How a nanobody's contact residues shape its predicted fit to a Leptospira DUF1508 protein

The target is a DUF1508 domain-containing protein from Leptospira, and the sequence used here may be only one domain of it. The binder is a nanobody, a single antibody domain that meets its target mainly through three loops, CDR1, CDR2 and CDR3. Every structure and every binding effect described here is computed, not measured, so whether any of these designs really binds is unknown.

Target sequence: MKQYKSCLGVSELSNWKFFYKETSNGIYHFLGLRNSGNEVSYHGEGYDEVLSKCIEFAKIVEKNIQNI

Starting binder sequence: QVQLQESGGGLVAAGGSLRLSCAASGNTRTIVATGWYRQAPGKERELVASILILGDTYYADSVKGRFTISRDNAKNTVYLAMASLKPEDTAVYYCAAKRLARSVELSPKNNEYDYWGQGTQVTVSS

Structure prediction before any mutation:
Amino acid sequence: MKQYKSCLGVSELSNWKFFYKETSNGIYHFLGLRNSGNEVSYHGEGYDEVLSKCIEFAKIVEKNIQNI
Amino acid sequence: QVQLQESGGGLVAAGGSLRLSCAASGNTRTIVATGWYRQAPGKERELVASILILGDTYYADSVKGRFTISRDNAKNTVYLAMASLKPEDTAVYYCAAKRLARSVELSPKNNEYDYWGQGTQVTVSS
């Protein structure tokens, strides 16, 4: 977590918190943490686009949590 | 448990086309990424194409513009459409799938795959 910053303004998925970091080549790495300990991460170009995908991936985890 | 079965390989003349299929069975709702790899004799296995659960795709430079990966969720099947085939495309093609887990990272290229098919031979004659 040392190199990650909190994502502000994310109101979806109240059981989740989202964080990000940017590498030297402009690649954003997003991390979603569920209060139960589940994690998802996603990376790519474009802050808003990758954040949106990480949120959608977290929704998939939420829907399938009994299968994990 | 997930099982993967490749099909659609065979012998084809250079310039021809083939479509490979990767049919998944078992607990397929947990699949979050599918990749196609290939391995020619004496060479390392290489990633050819991948598709993530949210739709992102990746292609190796050697196949970009010629191969197309796609997914049919109703059939639990991922396809690799191969066009303009070259003798250099000759290899055993493997399907691989990544499962949902307590901690999971997705990227278009650098995934750790959990399940592998037995492979299907593609031979392109000159």
């Amino acid at each position: 977590m040392k190199q990650y910053k909190s994502c502000l303004g994310v109101s979806e998925l109240s059981n989740w918190k989202f964080f990000y970091k940017e590498t030297s080549n402009g690649i954003y790495h997003f991390l979603g943490l569920r209060n139960s300990g589940n994690e998802v991460s996603y990376h790519g170009e474009g802050y808003d686009e990758v954040l949106s995908k990480c949120i959608e991936f977290a929704k998939i985890v939420e829907k399938n949590i009994q299968n994990i | 448990q997930v099982q993967l079965q490749e099909s659609g390989g065979g012998l084809v003349a250079a310039g021809g086309s083939l479509r490979l299929s990767c049919a998944a069975s078992g607990n397929t709702r947990t699949i979050v990424a599918t990749g196609w790899y290939r391995q020619a004799p004496g060479k390392e296995r290489e990633l050819v194409a991948s598709i993530l659960i949210l739709g992102d795709t990746y292609y190796a430079d050697s196949v970009k513009g010629r191969f197309t990966i796609s997914r049919d969720n109703a059939k639990n099947t991922v396809y690799l459409a191969m066009a303009s085939l070259k003798p250099e495309d000759t290899a055993v093609y493997y399907c691989a799938a990544k499962r949902l887990a307590r901690s999971v990272e997705l990227s278009p290229k650098n995934n750790e795959y959990d399940y592998w098919g037995q492979g299907t031979q593609v031979t392109v004659s000159s």

Residues are numbered sequentially along each chain. The site on the target combines a strand, running from Gly37 to His43, with a helix that offers Lys53, Glu56, Phe57, Ile60, Val61, Asn64 and Asn67. Ser36 and Ile68 lie in loops at its margins. Phe57 and Tyr42 give the site a greasy, aromatic middle, while Glu39 and Lys53 add opposite charges. In the starting model, binder CDR3 residues 102, 104 and 106 pair backbone to backbone with the target strand, and CDR2 reaches the helix through Leu52, Ile53, Leu54 and Asp56. Each step below is compared with the running best, which at first is this starting design.

Step 1 is L52D + L106E, which likely disfavors complex formation, and by a large margin. In the running best, Leu52 in CDR2 packs against target Tyr42, and Leu106 in CDR3 packs against Tyr42 and Phe57 while its backbone pairs with Ser41. The variant has no reliably predicted placement. A plausible reason is that two negative charges replace greasy side chains facing aromatic residues, though the pair doesn't show which one matters more. The running best stays.

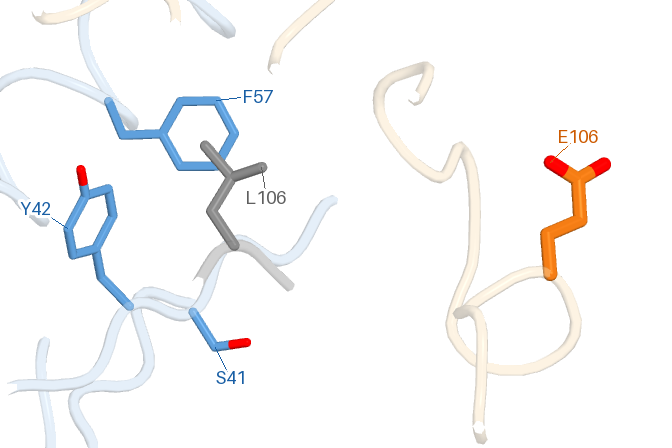
Close-up of L106E near target residues Ser41, Tyr42 and Phe57, with the old side chain gray, the new one orange and the target blue; the variant is laid onto the earlier design's pose. The close-ups each come from a single predicted structure, whose polar contacts are dashed; the text counts only contacts that most of the models share.

Step 2 is V104Y. The thing to know about V104Y is that it is predicted to weaken the interaction with the target, and severely. Val104, in the middle of CDR3, packs on target Val40 and Phe57, and its backbone pairs with Glu39 and Ser41. With tyrosine there, the model can't place the side chain dependably. Tyrosine is much bulkier than valine and carries a polar hydroxyl, so it may simply not fit this greasy spot. The running best stays.

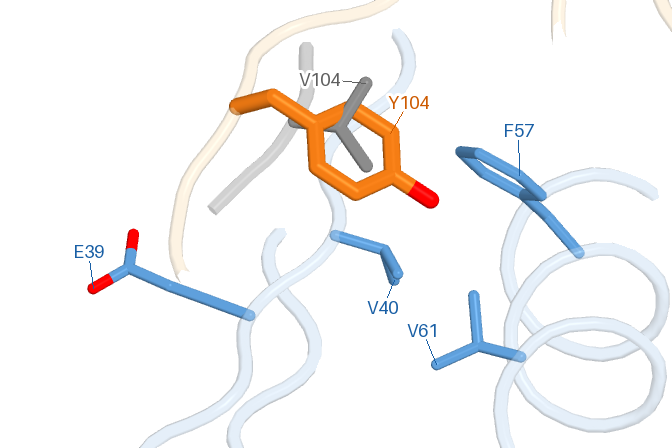
Close-up of V104Y with target residues Glu39, Val40, Phe57 and Val61.

Step 3 is the substitution set T28V + R102P + S107L; standing against the running best, it is predicted to underperform. Thr28 in CDR1 has no lasting contact to lose. Arg102 in CDR3 has more at stake: its side chain hydrogen-bonds to the backbone of target Ser36, and its own backbone pairs with Glu39. Ser107 packs on His43. No trustworthy pose emerges for the new side chains. Proline lacks arginine's charged side chain and limits backbone hydrogen bonding, which may contribute, but the three changes can't be separated. The running best stays.

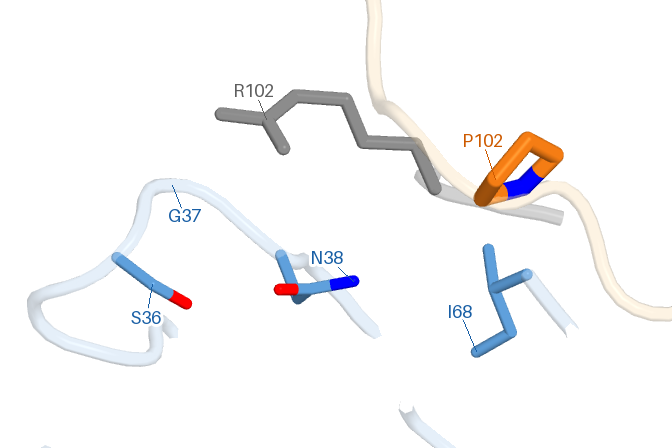
Close-up of R102P near target residues Ser36, Gly37, Asn38 and Ile68, with the variant laid onto the earlier design's pose.

Step 4 is R29S + R102G + S103R. When you put this set into the binder, predicted affinity for the target falls. Arg29 in CDR1 only grazes target Asn64, Arg102 makes the contacts just described, and Ser103 hydrogen-bonds to Glu39. The modelled positions of the replacements are too uncertain to interpret. Glycine has no side chain to replace arginine's, which is one possible cost, but this set alone can't assign the blame. The running best stays.

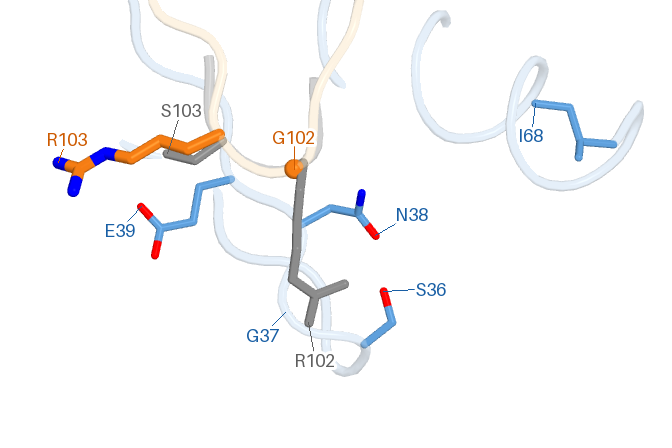
Close-up of R102G and S103R with target residues Ser36, Gly37, Asn38, Glu39 and Ile68.

Step 5 is S103R on its own. Our calculations indicate that S103R favors complex formation with the target. The serine's hydrogen bond to Glu39 gives way to an arginine that packs on Glu39 and forms a salt bridge with it. Opposite charges probably explain the gain. The result also suggests that the trouble in step 4 came from R29S, R102G or the combination, not from S103R by itself. S103R is carried forward, and this design becomes the running best.

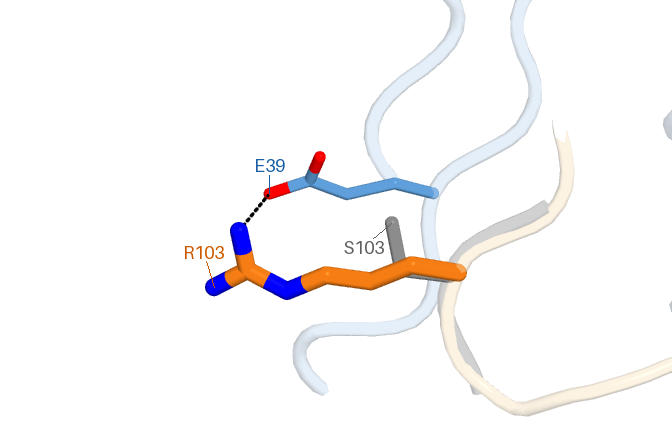
Close-up of S103R facing target residue Glu39.

Step 6 is R103N, made at that same position. Owing to R103N, the modelled complex weakens. Arg103 holds Glu39 through packing and a salt bridge, whereas the asparagine has no dependable predicted placement. Asparagine is shorter and uncharged, so it can't form a salt bridge, which likely accounts for the loss. The running best keeps Arg103.

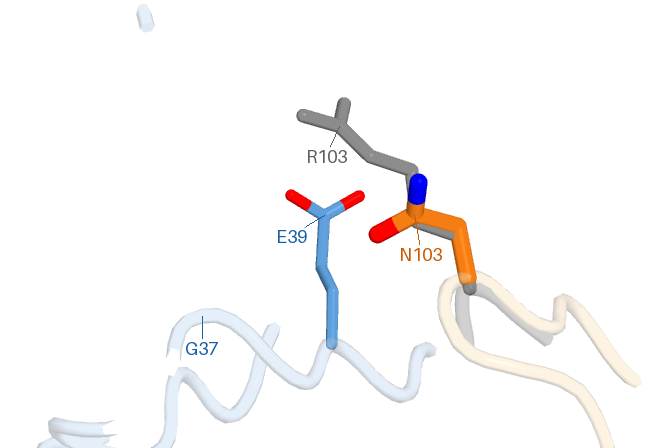
Close-up of R103N with target residues Gly37 and Glu39.

Step 7 is N27L + V104I, which likely leaves complex formation about where it was. Asn27 in CDR1 has no lasting contact, and Leu27 merely brushes target Asn67. Ile104 keeps everything Val104 had: packing on Val40 and Phe57, and backbone pairing with Glu39 and Ser41. Elsewhere, the side chain of Arg99 gains a hydrogen bond to the backbone of Asn67, while Leu106 loses its backbone pairing with Ser41 and Ser107 its packing on His43. These gains and losses may roughly cancel. The set is not carried forward.

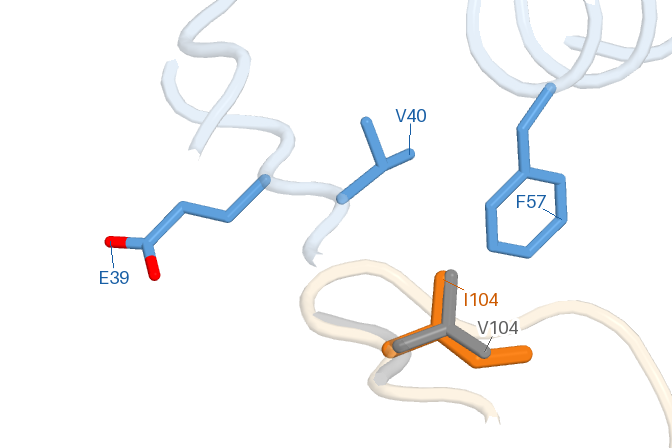
Close-up of V104I with target residues Glu39, Val40 and Phe57.

Step 8 is T30V + S107N. The thing to know about this set is that it is predicted to strengthen the interaction with the target. The direct contacts don't explain why: residue 30 in CDR1 grazes Asn67 before and after, and Asn107 touches His43 more lightly than Ser107 did. The gains appear elsewhere, with Ile53 now packing on Phe57 and the Arg99 side chain hydrogen-bonding to the backbone of Asn67. Neither substitution can be credited alone. Both are carried forward in the new running best.

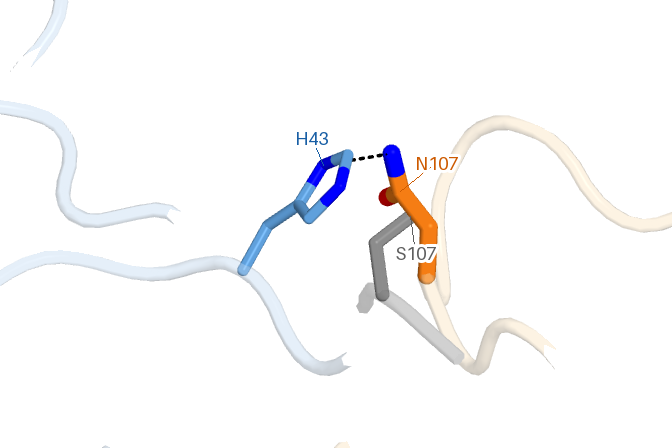
Close-up of S107N beside target residue His43.

Step 9 is L54A; standing against the running best, it is predicted to underperform by a wide margin. Leu54 in CDR2 packs on Tyr42, Lys53, Glu56 and Phe57 of the target. The alanine can't be placed with confidence. Alanine is much smaller, so it probably can't cover the same surface. The running best keeps Leu54.

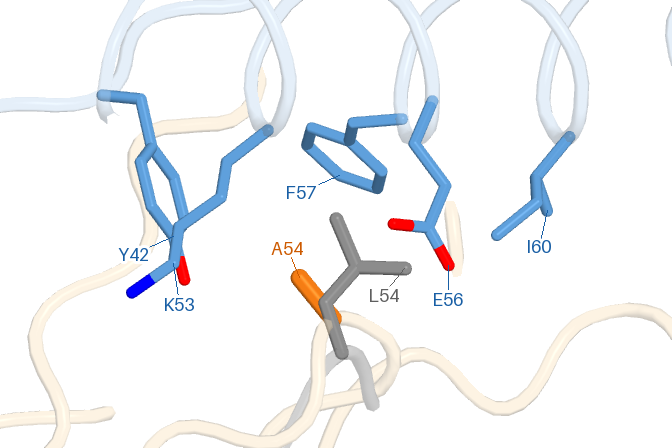
Close-up of L54A with target residues Tyr42, Lys53, Glu56, Phe57 and Ile60.

Step 10 is V104I, now without N27L and on a different background. When you put V104I into the binder, predicted affinity for the target rises. Ile104 keeps the same packing and backbone pairing as valine. Asn107 now packs on His43, while Asp56 no longer packs on Lys53. Isoleucine's slightly larger greasy side chain may suit the spot, but the contact list barely changes, so the cause remains uncertain. V104I is carried forward.

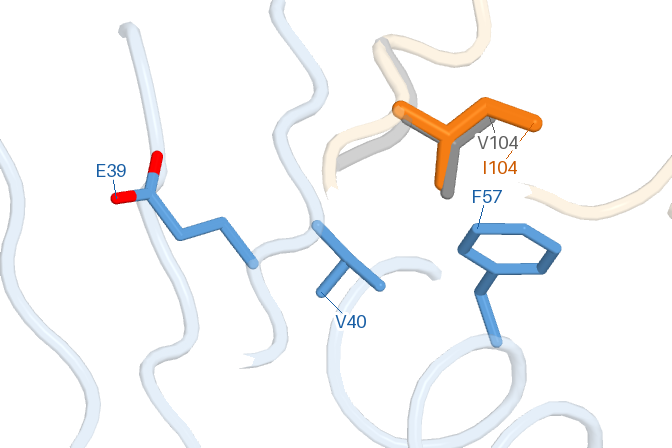
Close-up of V104I in the later design, with target residues Glu39, Val40 and Phe57.

Step 11 is V30P + I53A. Our calculations indicate that this set strongly disfavors complex formation with the target. Val30 packs on Asn67, while Pro30 packs on Asn64 instead. Ile53 in CDR2 packs on Phe57 and Ile60, and Ala53 has no lasting contact. Val32 and Leu100 also lose Phe57, and Arg99 loses its hydrogen bond to Asn67. The smaller alanine plausibly gives up greasy contact, although the proline may contribute too. The running best stays.

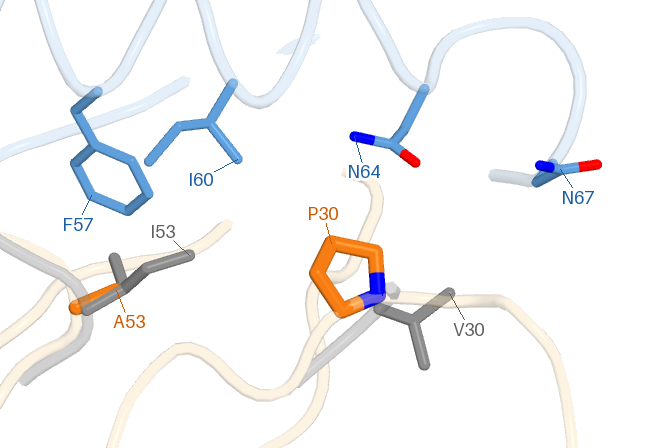
Close-up of V30P and I53A with target residues Phe57, Ile60, Asn64 and Asn67.

Step 12 is D56F + E105D. Owing to this set, the modelled complex weakens greatly. Asp56 in CDR2 forms a salt bridge with Lys53 and both hydrogen-bonds to and packs on Tyr42; Phe56 only packs on Lys53. Glu105 in CDR3 packs on Ser41 and hydrogen-bonds to His43, while the shorter Asp105 just skims Ser41 and Tyr42. Losing the negative charge opposite Lys53 is a likely part of the cost, but the two changes aren't separated. The running best stays.

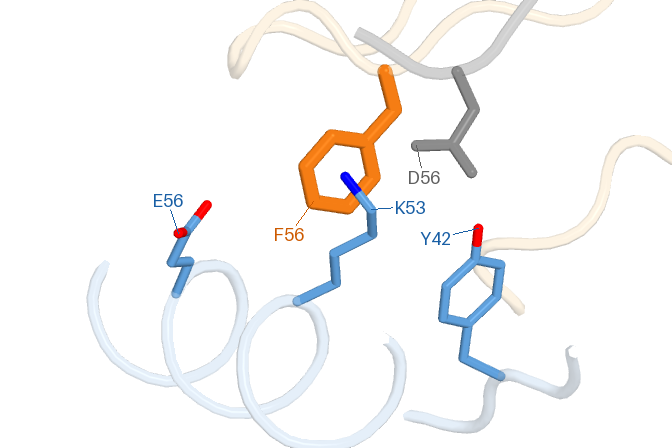
Close-up of D56F with target residues Tyr42, Lys53 and Glu56.

Step 13 is V30I + V32Y + N107M, which likely favors complex formation. Ile30 loses the steady packing on Asn67. Tyr32 in CDR1 packs on Phe57, as Val32 did. Met107 packs on both Tyr42 and His43, where Asn107 reached only His43. Around them, Leu52 gains Phe57 and Leu54 gains Ile60, while Asp56 gives up its hydrogen bond to Tyr42. Methionine's greasier side chain may help beside Tyr42, but the set can't be untangled. All three are carried forward.

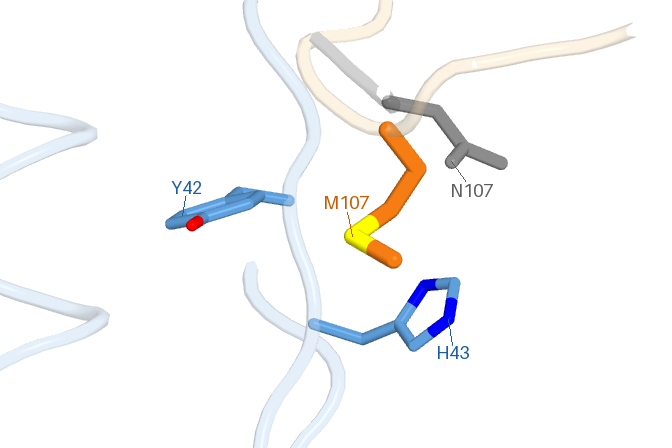
Close-up of N107M with target residues Tyr42 and His43.

Step 14 is L54V + L106W. The thing to know about this set is that it is predicted to weaken the interaction with the target, and drastically. Val54 actually touches more residues than Leu54 did, and its backbone hydrogen-bonds to Lys53. Trp106, however, loses Val40, Phe57 and the backbone pairing with Ser41, keeping Tyr42 and adding His43. Tyr58 also loses its contacts with Tyr42. Tryptophan's bulk may be a poor match at 106, though L54V could share the blame. The running best stays.

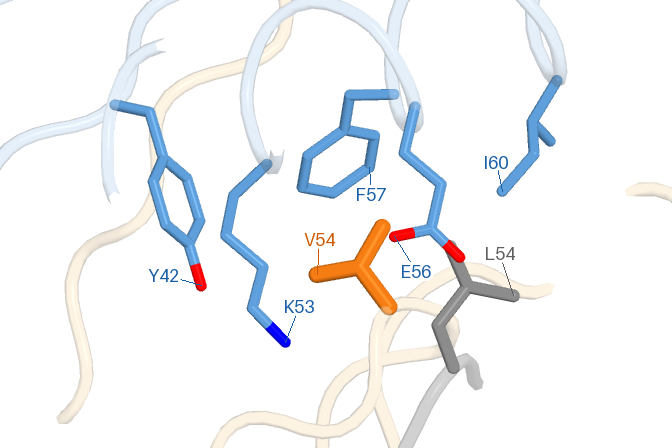
Close-up of L54V with target residues Tyr42, Lys53, Glu56, Phe57 and Ile60.

Step 15 is D56S; standing against the running best, it is predicted to underperform. Asp56 packs on Lys53 and forms a salt bridge with it, whereas Ser56 manages only a hydrogen bond. Tyr58 loses both its hydrogen bond to and its packing on Tyr42. Serine is uncharged, so the lost salt bridge is the likely reason. The running best keeps Asp56.

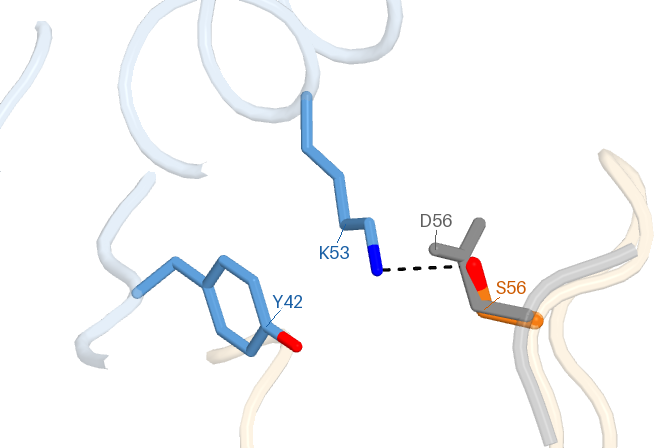
Close-up of D56S with target residues Tyr42 and Lys53.

Step 16 is Y32D + L52I + A101V. When you put this set into the binder, predicted affinity for the target falls sharply. Tyr32 and Leu52 both pack on Phe57, and Ala101 in CDR3 skims Asn38 and Ile68. None of the replacements has a dependable modelled position. A charged aspartate is a poor partner for Phe57, which may explain part of the drop, but the set doesn't isolate it. The running best stays.

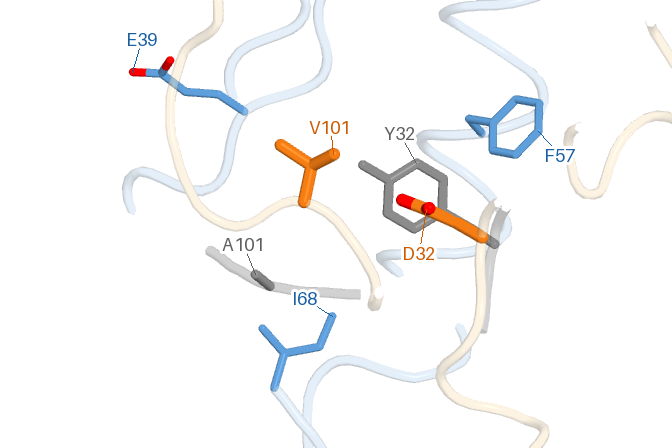
Close-up of Y32D and A101V near target residues Glu39, Phe57 and Ile68, with the variant laid onto the earlier design's pose.

The best design overall is therefore the one from step 13. It differs from the start by T30I, V32Y, S103R, V104I and S107M, and is predicted to bind far better than the starting design.

Final binder sequence: QVQLQESGGGLVAAGGSLRLSCAASGNTRIIYATGWYRQAPGKERELVASILILGDTYYADSVKGRFTISRDNAKNTVYLAMASLKPEDTAVYYCAAKRLARRIELMPKNNEYDYWGQGTQVTVSS

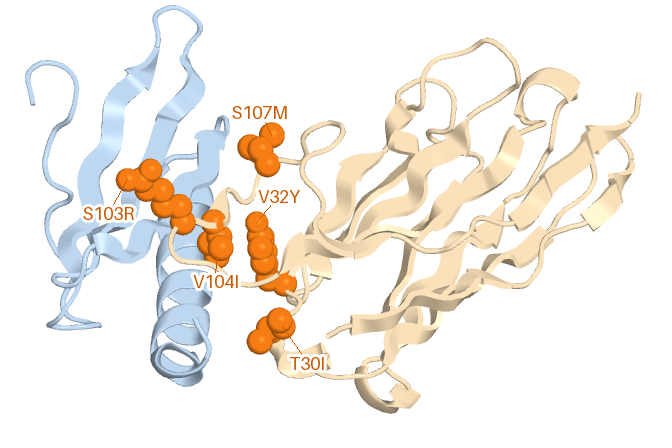
The whole final complex, with the target pale blue, the binder pale orange, and the side chains that differ from the start shown as orange spheres.

What does this target want from a binder? The predictions favor a greasy surface over Phe57 and its neighbors, framed by well-placed charges. Leu54 is the clearest greasy anchor, since cutting it to alanine alone is very costly. Positions 52, 53 and 106 also appear to want greasy side chains, though their evidence comes from combined changes. Position 104 favors a compact, branched greasy residue: isoleucine is level with or better than valine, while tyrosine does badly. Charge matters at two places, with arginine at 103 facing Glu39 and aspartate at 56 facing Lys53; uncharged replacements at either position are predicted to do worse. Arg102 is probably worth keeping for its contacts along the strand, and tyrosine at 32 and methionine at 107 are reasonable choices, but none of these three has been tested alone. The things to avoid are negative charges facing the aromatic residues, oversized side chains at 104 and perhaps 106, and trimming the greasy residues of CDR2.